Side-chain substitutions in a nanobody against a cupin domain protein

The target was a cupin type-2 domain-containing protein from Bacteroidota, and the sequence used may be only one domain of it. All structures and effects described here were computed, and none was measured.

Target sequence: MENKPLDNVFDAPGWDKIKEYYETLIEKPGFRIEKIMSSGHTSPAEGWYDQNENETVILLKGHAVIEFEKDRRVEMKTGDVLTIYAHELHKVVFTSVDPECVWVAVFWN

Starting nanobody: QVQLVESGGGSVQAGGSLRLSCAASGYTISTYMVAWFRQAPGKGDERVAVITPGGIATNYADSVKGRFTISQDNAKNTVYLQMNSLKPEDTALYYCASYLWERRGEGDVNWGQGTQVTVSS

Computed backbone of the complex, before any changes:
């Protein structure tokens, strides 16, 4: 068997949980894939995220709630996939603490 | 204008108890995640307890599970850390943090100054 290094999406050595954990897994022209970990981290009650990229996010562990305009809330459970299109206003209103949330996000155009 | 102030630290013998307070002014603390961290001499920060917005969920580091309890009093705009069965290794500067804005590495964390806890054998 060849010695090919493996990463594990569930590992975050040294994460102090002060902020969400972010790691770029791959970045190419037109897309990137990020691993994200959250443990209770949420957006502020005021304000919205408004991003230039489309984002397809996969929740691999944990439970979260994302809010869109007009009080539309989307509950995500482990295994759920959500696409947030560019400039679609959103915010994270809940992430589970135990288990923590593990996300893989694909940002694309 | 936005401020967190810790209190309740001090010296105690092993096996004793202390209650720390994290009082907020300038905003409603219960609408944000609040965590207690500690920094022991020569060590990095450890998140020992967390309470989610509205007090819905709590979680603890393995090193303090069963001994520490985080809670909030919305009328006083204050988060508490009850520390029981204290051990010398709990000696640290304890401080609270309120996550005013956090998304994908952007946002503000409001920190207190910290309160010293010293546990003697």
């Amino acid at each position: 068997m060849e010695n090919k290094p493996l990463d594990n999406v569930f590992d975050a050595p040294g994460w102090d949980k002060i902020k969400e954990y972010y790691e770029t897994l791959i970045e190419k022209p037109g897309f990137r894939i990020e691993k994200i970990m959250s443990s209770g981290h949420t957006s502020p009650a005021e304000g919205w995220y408004d991003q230039n990229e489309n984002e397809t996010v996969i929740l691999l562990k944990g439970h979260a709630v994302i809010e869109f305009e007009k009080d539309r809330r989307v509950e995500m459970k482990t295994g759920d996939v959500l696409t947030i299109y560019a400039h679609e206003l959103h915010k994270v209103v809940f992430t589970s603490v135990d288990p923590e949330c593990v996300w893989v996000a694909v940002f694309w155009n | 204008q936005v401020q967190l102030v810790e209190s309740g630290g001090g010296s105690v013998q092993a096996g004793g108890s202390l209650r720390l307070s994290c009082a907020a002014s300038g905003y409603t603390i219960s609408t944000y995640m609040v965590a207690w961290f500690r920094q022991a001499p020569g060590k990095g920060d450890e998140r020992v307890a967390v309470i989610t917005p509205g007090g819905i969920a709590t979680n603890y580091a393995d090193s303090v599970k069963g001994r520490f309890t985080i809670s909030q009093d919305n009328a006083k705009n204050t988060v508490y850390l009850q520390m029981n069965s204290l051990k010398p290794e709990d000696t640290a500067l304890y401080y609270c943090a309120s996550y005013l804005w956090e998304r994908r590495g952007e946002g503000d964390v409001n920190w207190g100054q910290g309160t010293q806890v010293t546990v003697s054998s």

Residues are numbered sequentially along each chain, without an antibody numbering scheme. The starting nanobody lay mainly against target loops. Framework residues F37 and W111, with Y99 of CDR3, surrounded target I18, while framework R47 hydrogen-bonded to target S39. CDR1 met target G40 and H41, CDR2 reached target V97 and D98, and the rest of CDR3 extended over target K19, E20, Y22, P44 and Y49. Each step altered the best design so far, called the current lead.

Step 1. The first substitutions were M33→L/I56→V/W101→Q. M33 in CDR1 had packed against target G40 and H41, I56 in CDR2 had no stable contact, and W101 in CDR3 had rested on target P44. The set was predicted to be beneficial and became the current lead. The pose shifted, with L33 keeping H41 and V56 still free. Q101 kept P44 and added a hydrogen bond to target Y49. A small amide may suit this polar pocket better than a bulky indole, although the substitutions could not be credited separately.

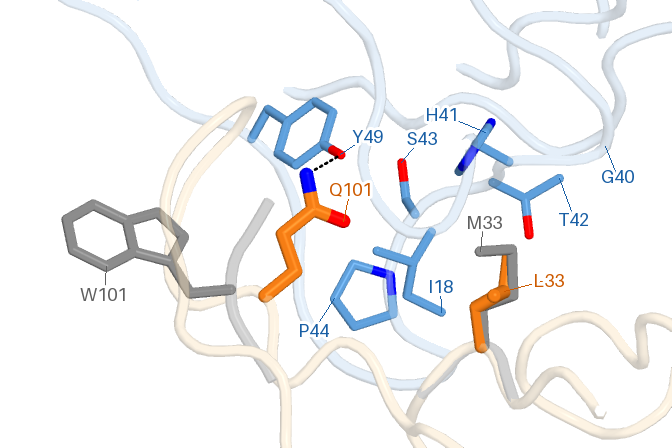
W101→Q and M33→L near target G40, H41, P44 and Y49, with old side chains in gray, new ones in orange and target residues in blue. The close-ups each come from a single predicted structure, whose polar contacts are dashed; the text follows the consensus of the predictions, so the two can differ.

Step 2. A57→Q lengthened a CDR2 residue that had made no lasting contact. The variant was a better predicted binder and was carried forward. Q57 lay against target F94, S96 and V97 and hydrogen-bonded to the backbone of T95 and V97. Glutamine probably supplied both the reach that alanine lacked and an amide able to pair with exposed main chain.

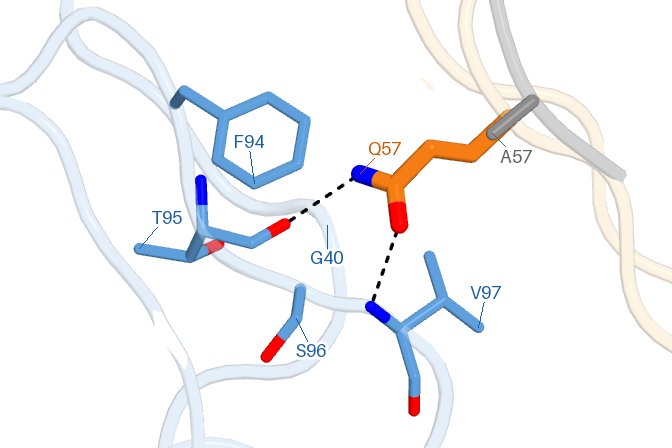
A57→Q beside target F94, T95, S96 and V97.

Step 3. R104→K/G105→S/G107→F altered CDR3. R104 had packed on target Y22 and formed a salt bridge with target E55, while the backbones of G105 and G107 had hydrogen-bonded to target Y22 and K19, respectively. By the model, this variant was less likely to bind, and it was set aside. None of the new residues held a steady contact. Lysine lacks arginine's flat guanidinium group, and replacing the glycines may have disfavored the loop shape needed for those backbone bonds.

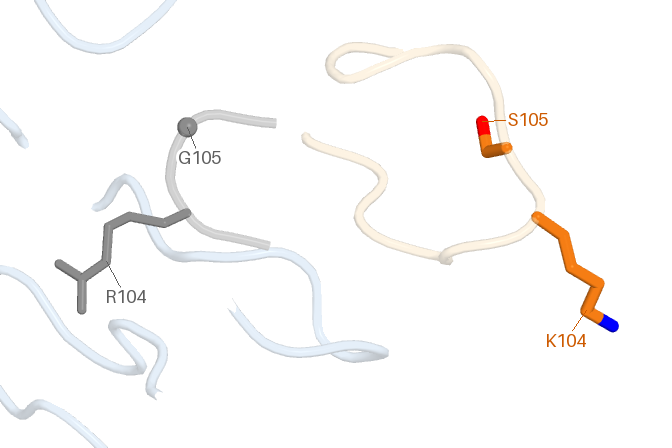
R104→K and G105→S, with no target residue close enough to be drawn.

Step 4. L100→R/E102→F also fell in CDR3, where L100 had no regular partner and E102 only grazed target P44. The pair was predicted to be beneficial and joined the current lead. R100 packed against target A45 and formed a salt bridge with target E46, whereas F102 merely brushed P44 and A45. The new charge pair is a plausible cause, but removing a glutamate near this acidic loop may also have helped.

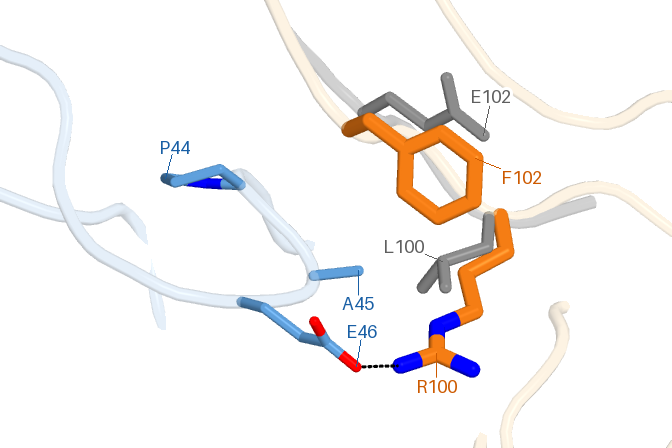
L100→R and E102→F beside target P44, A45 and E46.

Step 5. T31→D/P53→K/G54→R introduced charges into CDR1 and CDR2. P53 had lightly touched target G40, and the other two had no consistent contact. The result was a much poorer predicted binder and was not kept. K53 hydrogen-bonded to the backbone of target S43, but D31 and R54 found no partners. Binder L33 lost target H41, and binder N59 lost a hydrogen bond to the backbone of target V97. Removing adjacent proline and glycine residues may have disturbed the CDR2 turn.

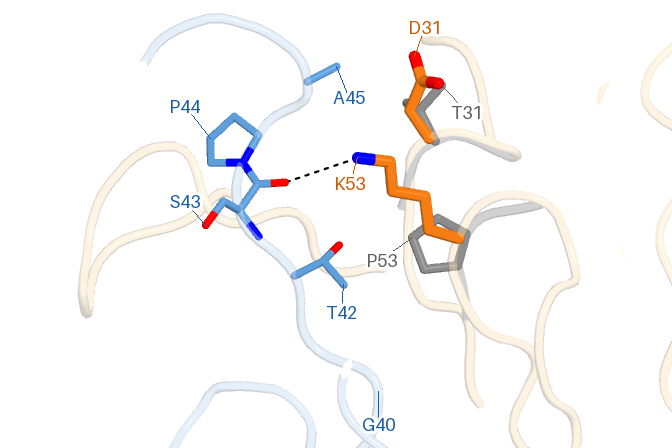
P53→K and T31→D near target G40, T42, S43, P44 and A45.

Step 6. P53→K/R103→K replaced two residues at the margin of the interface, P53 beside target G40 and R103 of CDR3 just touching target Y49. The effect was predicted to be strongly deleterious, so the current lead stood. The variant could not be placed reliably on the target, a result that such slight original contacts did not explain.

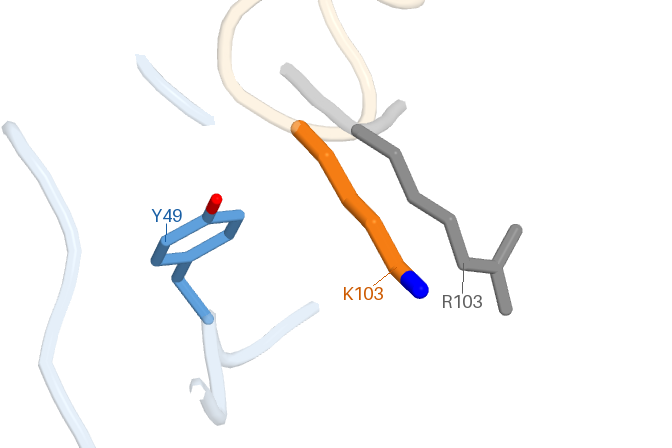
R103→K beside target Y49.

Step 7. In P53→K/G54→R/F102→L, the CDR2 pair, which at most grazed target G40, changed along with F102, which skimmed target P44 and A45. The model made this variant far less likely to bind, and it was dropped. No dependable pose emerged. With so little direct contact at stake, altered loop shape was a possible cause.

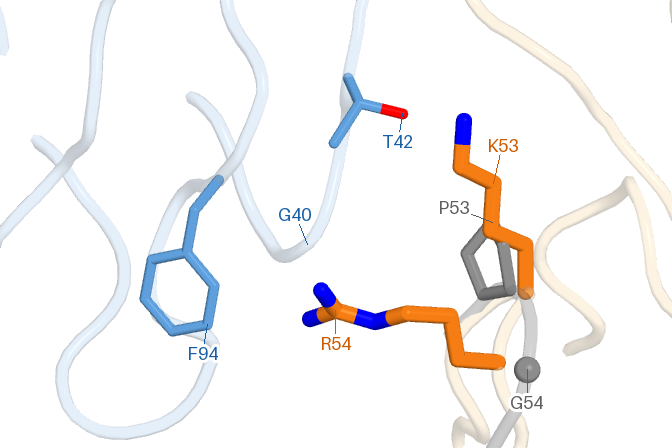
P53→K and G54→R, superposed on the current lead's pose, near target G40, T42 and F94.

Step 8. P53→K was next made alone, replacing the proline at the edge of target G40. It was predicted to be strongly deleterious and was not retained. The pose moved, and K53 made only glancing contact with target T42, S43 and A45. Binder L33 again lost target H41, and binder N59 its bond to target V97. In this background, the rigid proline probably helped to position its neighbors.

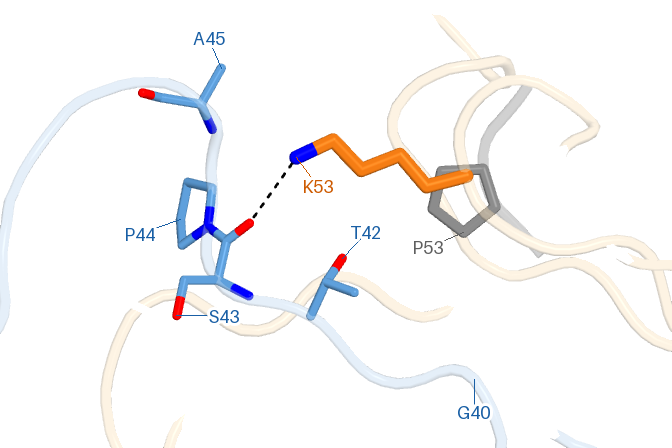
P53→K near target G40, T42, S43, P44 and A45.

Step 9. P53→K/F102→L/R103→K combined substitutions at residues that lightly touched target G40, P44 and A45, and Y49, respectively. The combination was predicted to be neutral, leaving the current lead in place. K53 grazed target T42 and A45, L102 grazed P44, and K103 had no steady partner. Binder R104 gained packing on target F107, while N59 again lost its bond to target V97. These contacts did not clearly explain why K53 was tolerated here, but its cost evidently depended on the surrounding sequence.

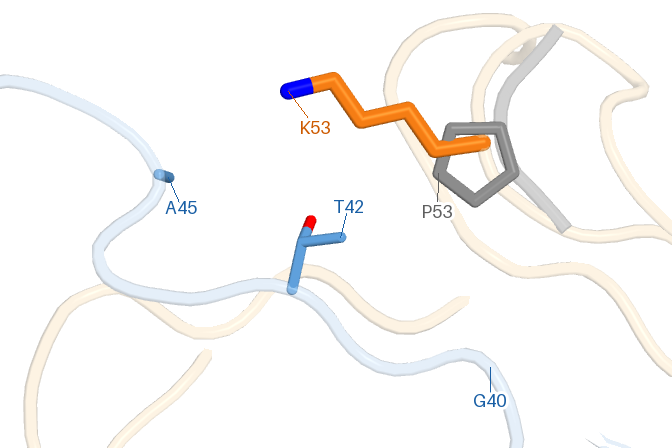
P53→K near target G40, T42 and A45.

Step 10. Q57→A/Q101→W restored two starting residues. Q57 had gripped the target from F94 to V97. Q101 by now hydrogen-bonded to target E20, Y22, S43 and Y49, and its backbone paired with that of A45. The reversion was a far poorer predicted binder and was discarded. It yielded no trustworthy pose, although the starting design had accommodated both residues. The interface had probably come to rely on one or both glutamines, whose side-chain bonding neither replacement could reproduce.

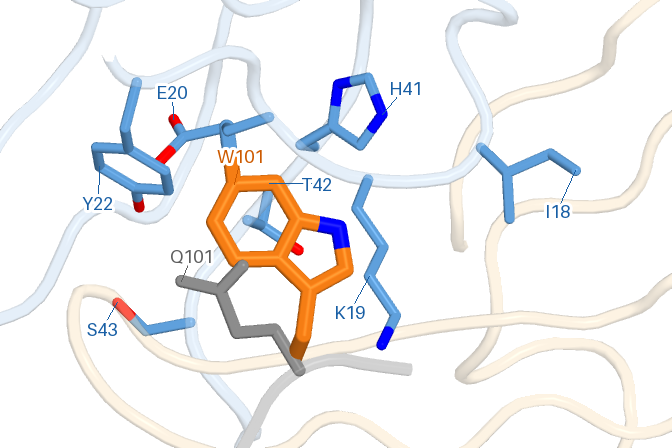
Q101→W among target E20, Y22, H41, T42 and S43.

Step 11. G54→R alone changed a CDR2 glycine that had no stable contact with the target. The variant was less likely to bind, by the model, and was not adopted. R54 gained no partner, and binder N59 lost its bond to target V97. Glycine permits backbone angles that other residues resist, so the cost may have arisen within the loop.

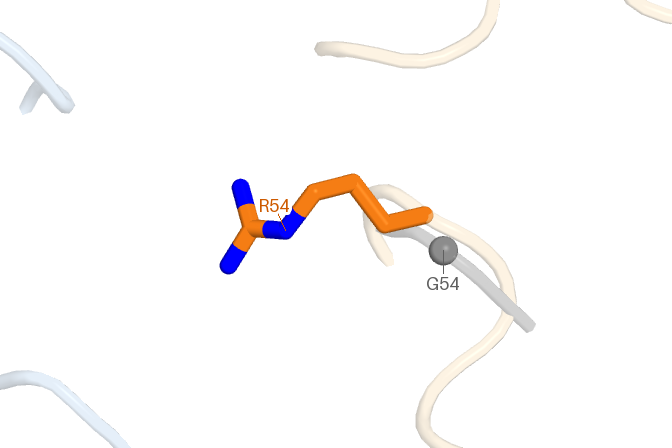
G54→R, with no target residue near enough to be shown.

Step 12. P53→K/G54→R/R103→K removed the light contacts of P53 with target G40 and R103 with target Y49, and replaced the unengaged G54. A strongly deleterious effect was predicted, and the current lead was unchanged. The model found no convincing placement. Every variant lacking both P53 and G54 had now fared much worse, consistent with a structural role for the pair.

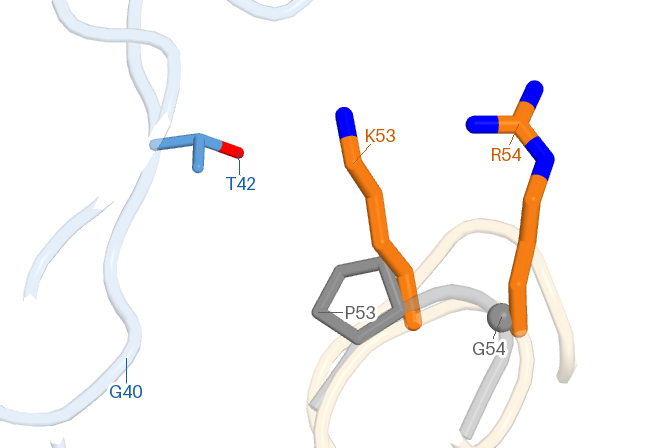
P53→K and G54→R, superposed on the current lead's pose, near target G40 and T42.

Step 13. Y99→K replaced the CDR3 tyrosine that lay against target I18, K19 and H41. This single substitution gave a much poorer predicted binder, which was rejected. No reliable complex was obtained. The broad ring probably bridged these residues in a way that a slender lysine could not, and a positive charge near target K19 may have added repulsion.

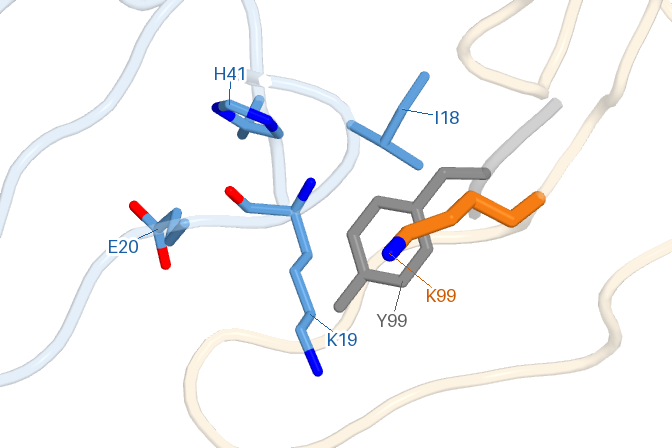
Y99→K beside target I18, K19, E20 and H41.

Step 14. Q57→D/D108→E changed the glutamine bonded to the backbone of target T95 and V97, together with a CDR3 aspartate that had no regular contact. By the model, binding became far less likely, and the pair was not kept. D57 lost the hydrogen bonds and only brushed target F94 and V97, while E108 remained free. Position 57 was the likelier cause, since aspartate is shorter and cannot donate hydrogen bonds to backbone carbonyls.

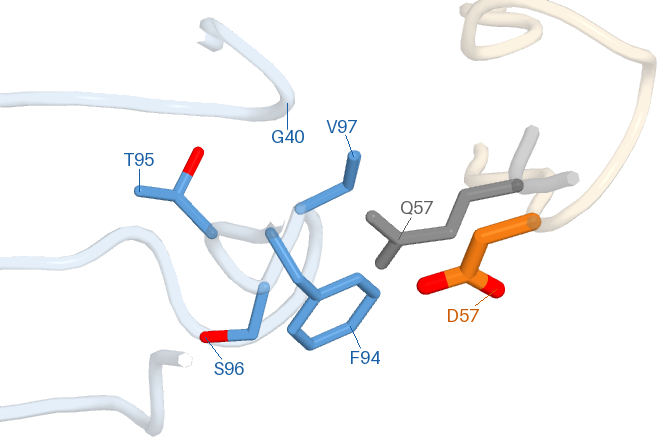
Q57→D beside target F94, T95, S96 and V97.

Step 15. N59→H/Y99→G affected both CDR2 and CDR3. N59 had packed on target V97 and D98 and bonded to the V97 backbone, and Y99 had covered target I18, K19 and H41. The pair was predicted to be strongly deleterious and was abandoned. The pose could not be resolved with confidence. Loss of the tyrosine ring may have been sufficient, as step 13 suggested, so the effect of H59 remained unknown.

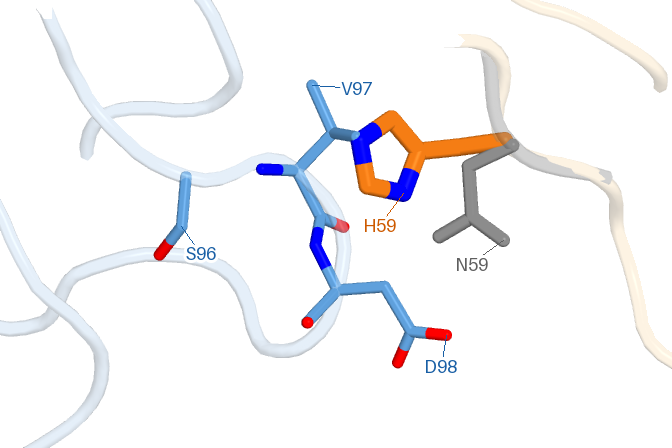
N59→H, superposed on the current lead's pose, beside target S96, V97 and D98.

Step 16. A35→E enlarged a residue at the end of CDR1 that had only just reached target I18. The variant was a far poorer predicted binder and did not replace the current lead. It had no well-defined pose. A carboxylate was probably too large and too polar for the hydrophobic space around I18.

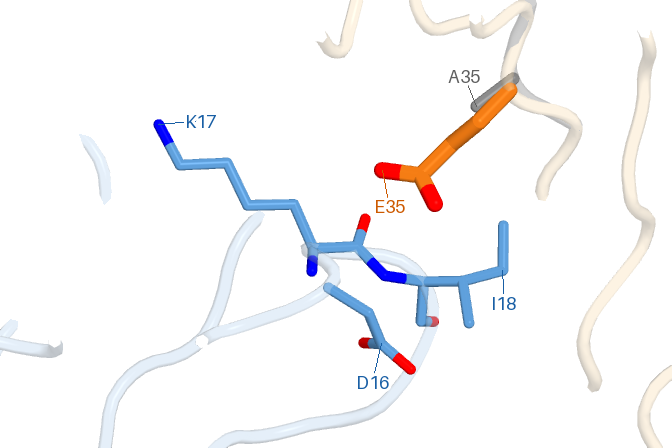
A35→E, superposed on the current lead's pose, near target D16, K17 and I18.

Step 17. T52→V/Y99→E/F102→M replaced T52 of CDR2, which rested on target G40, along with Y99 on target I18, K19 and H41 and F102 at the fringe of target P44 and A45. The set was predicted to be strongly deleterious and was not carried forward. V52 kept G40 and M102 packed on P44, but E99 reached only I18 and K19, losing H41. Although not isolated here, loss of the ring fitted the other results at position 99.

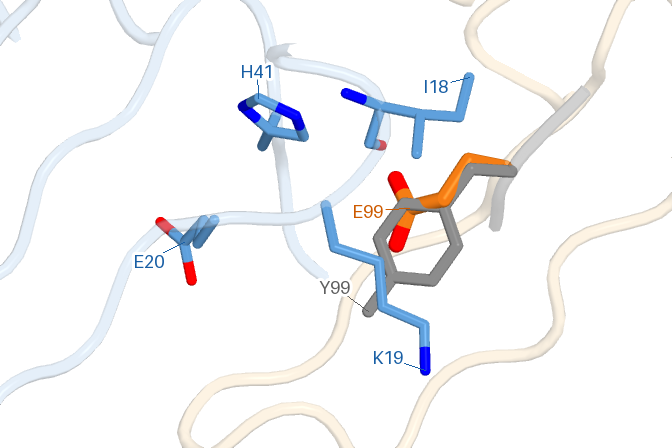
Y99→E beside target I18, K19, E20 and H41.

The best design overall came from step 4 and carried M33→L/I56→V/A57→Q/L100→R/W101→Q/E102→F. It was a far better predicted binder than the start, with moderate confidence in the modelled interface.

Final nanobody: QVQLVESGGGSVQAGGSLRLSCAASGYTISTYLVAWFRQAPGKGDERVAVITPGGVQTNYADSVKGRFTISQDNAKNTVYLQMNSLKPEDTALYYCASYRQFRRGEGDVNWGQGTQVTVSS

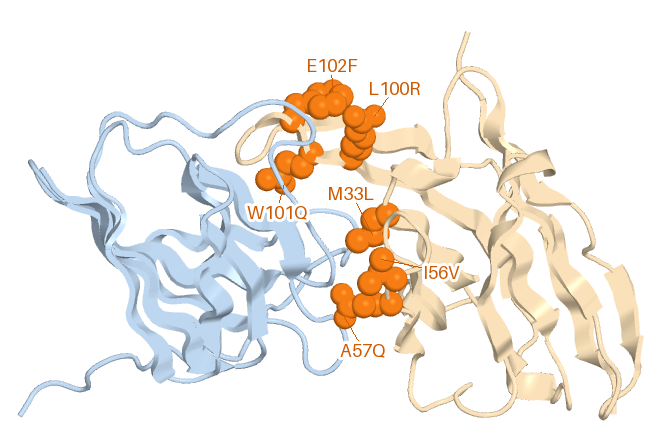
The final complex, with the target in pale blue, the nanobody in pale orange and side chains that differ from the start as orange spheres.

The predictions favored a hydrophobic surround for target I18, supplied by binder F37, A97, Y99 and W111, with tyrosine at 99 also spanning target K19 and H41 and a small residue at 35. Binder L33 and T52 covered target G40. Around this core they favored polar side chains with enough reach: glutamine at 57 for the backbone of target T95 and V97, supported by N59, and glutamine at 101 for the pocket of target E20, Y22, S43 and Y49. Arginines suited the acidic edges, with binder R100 meeting target E46, R47 meeting target E100, and R104 meeting target E34 while resting on Y22. The evidence for positions 100, 101 and 104 came only from combined substitutions, and R47 was never varied.

The predictions disfavored charged residues at 35 or 99 and shorter residues at 57. They also favored keeping G54, probably the CDR3 glycines, and in most backgrounds P53, which appeared to shape the loops that present the contacting side chains.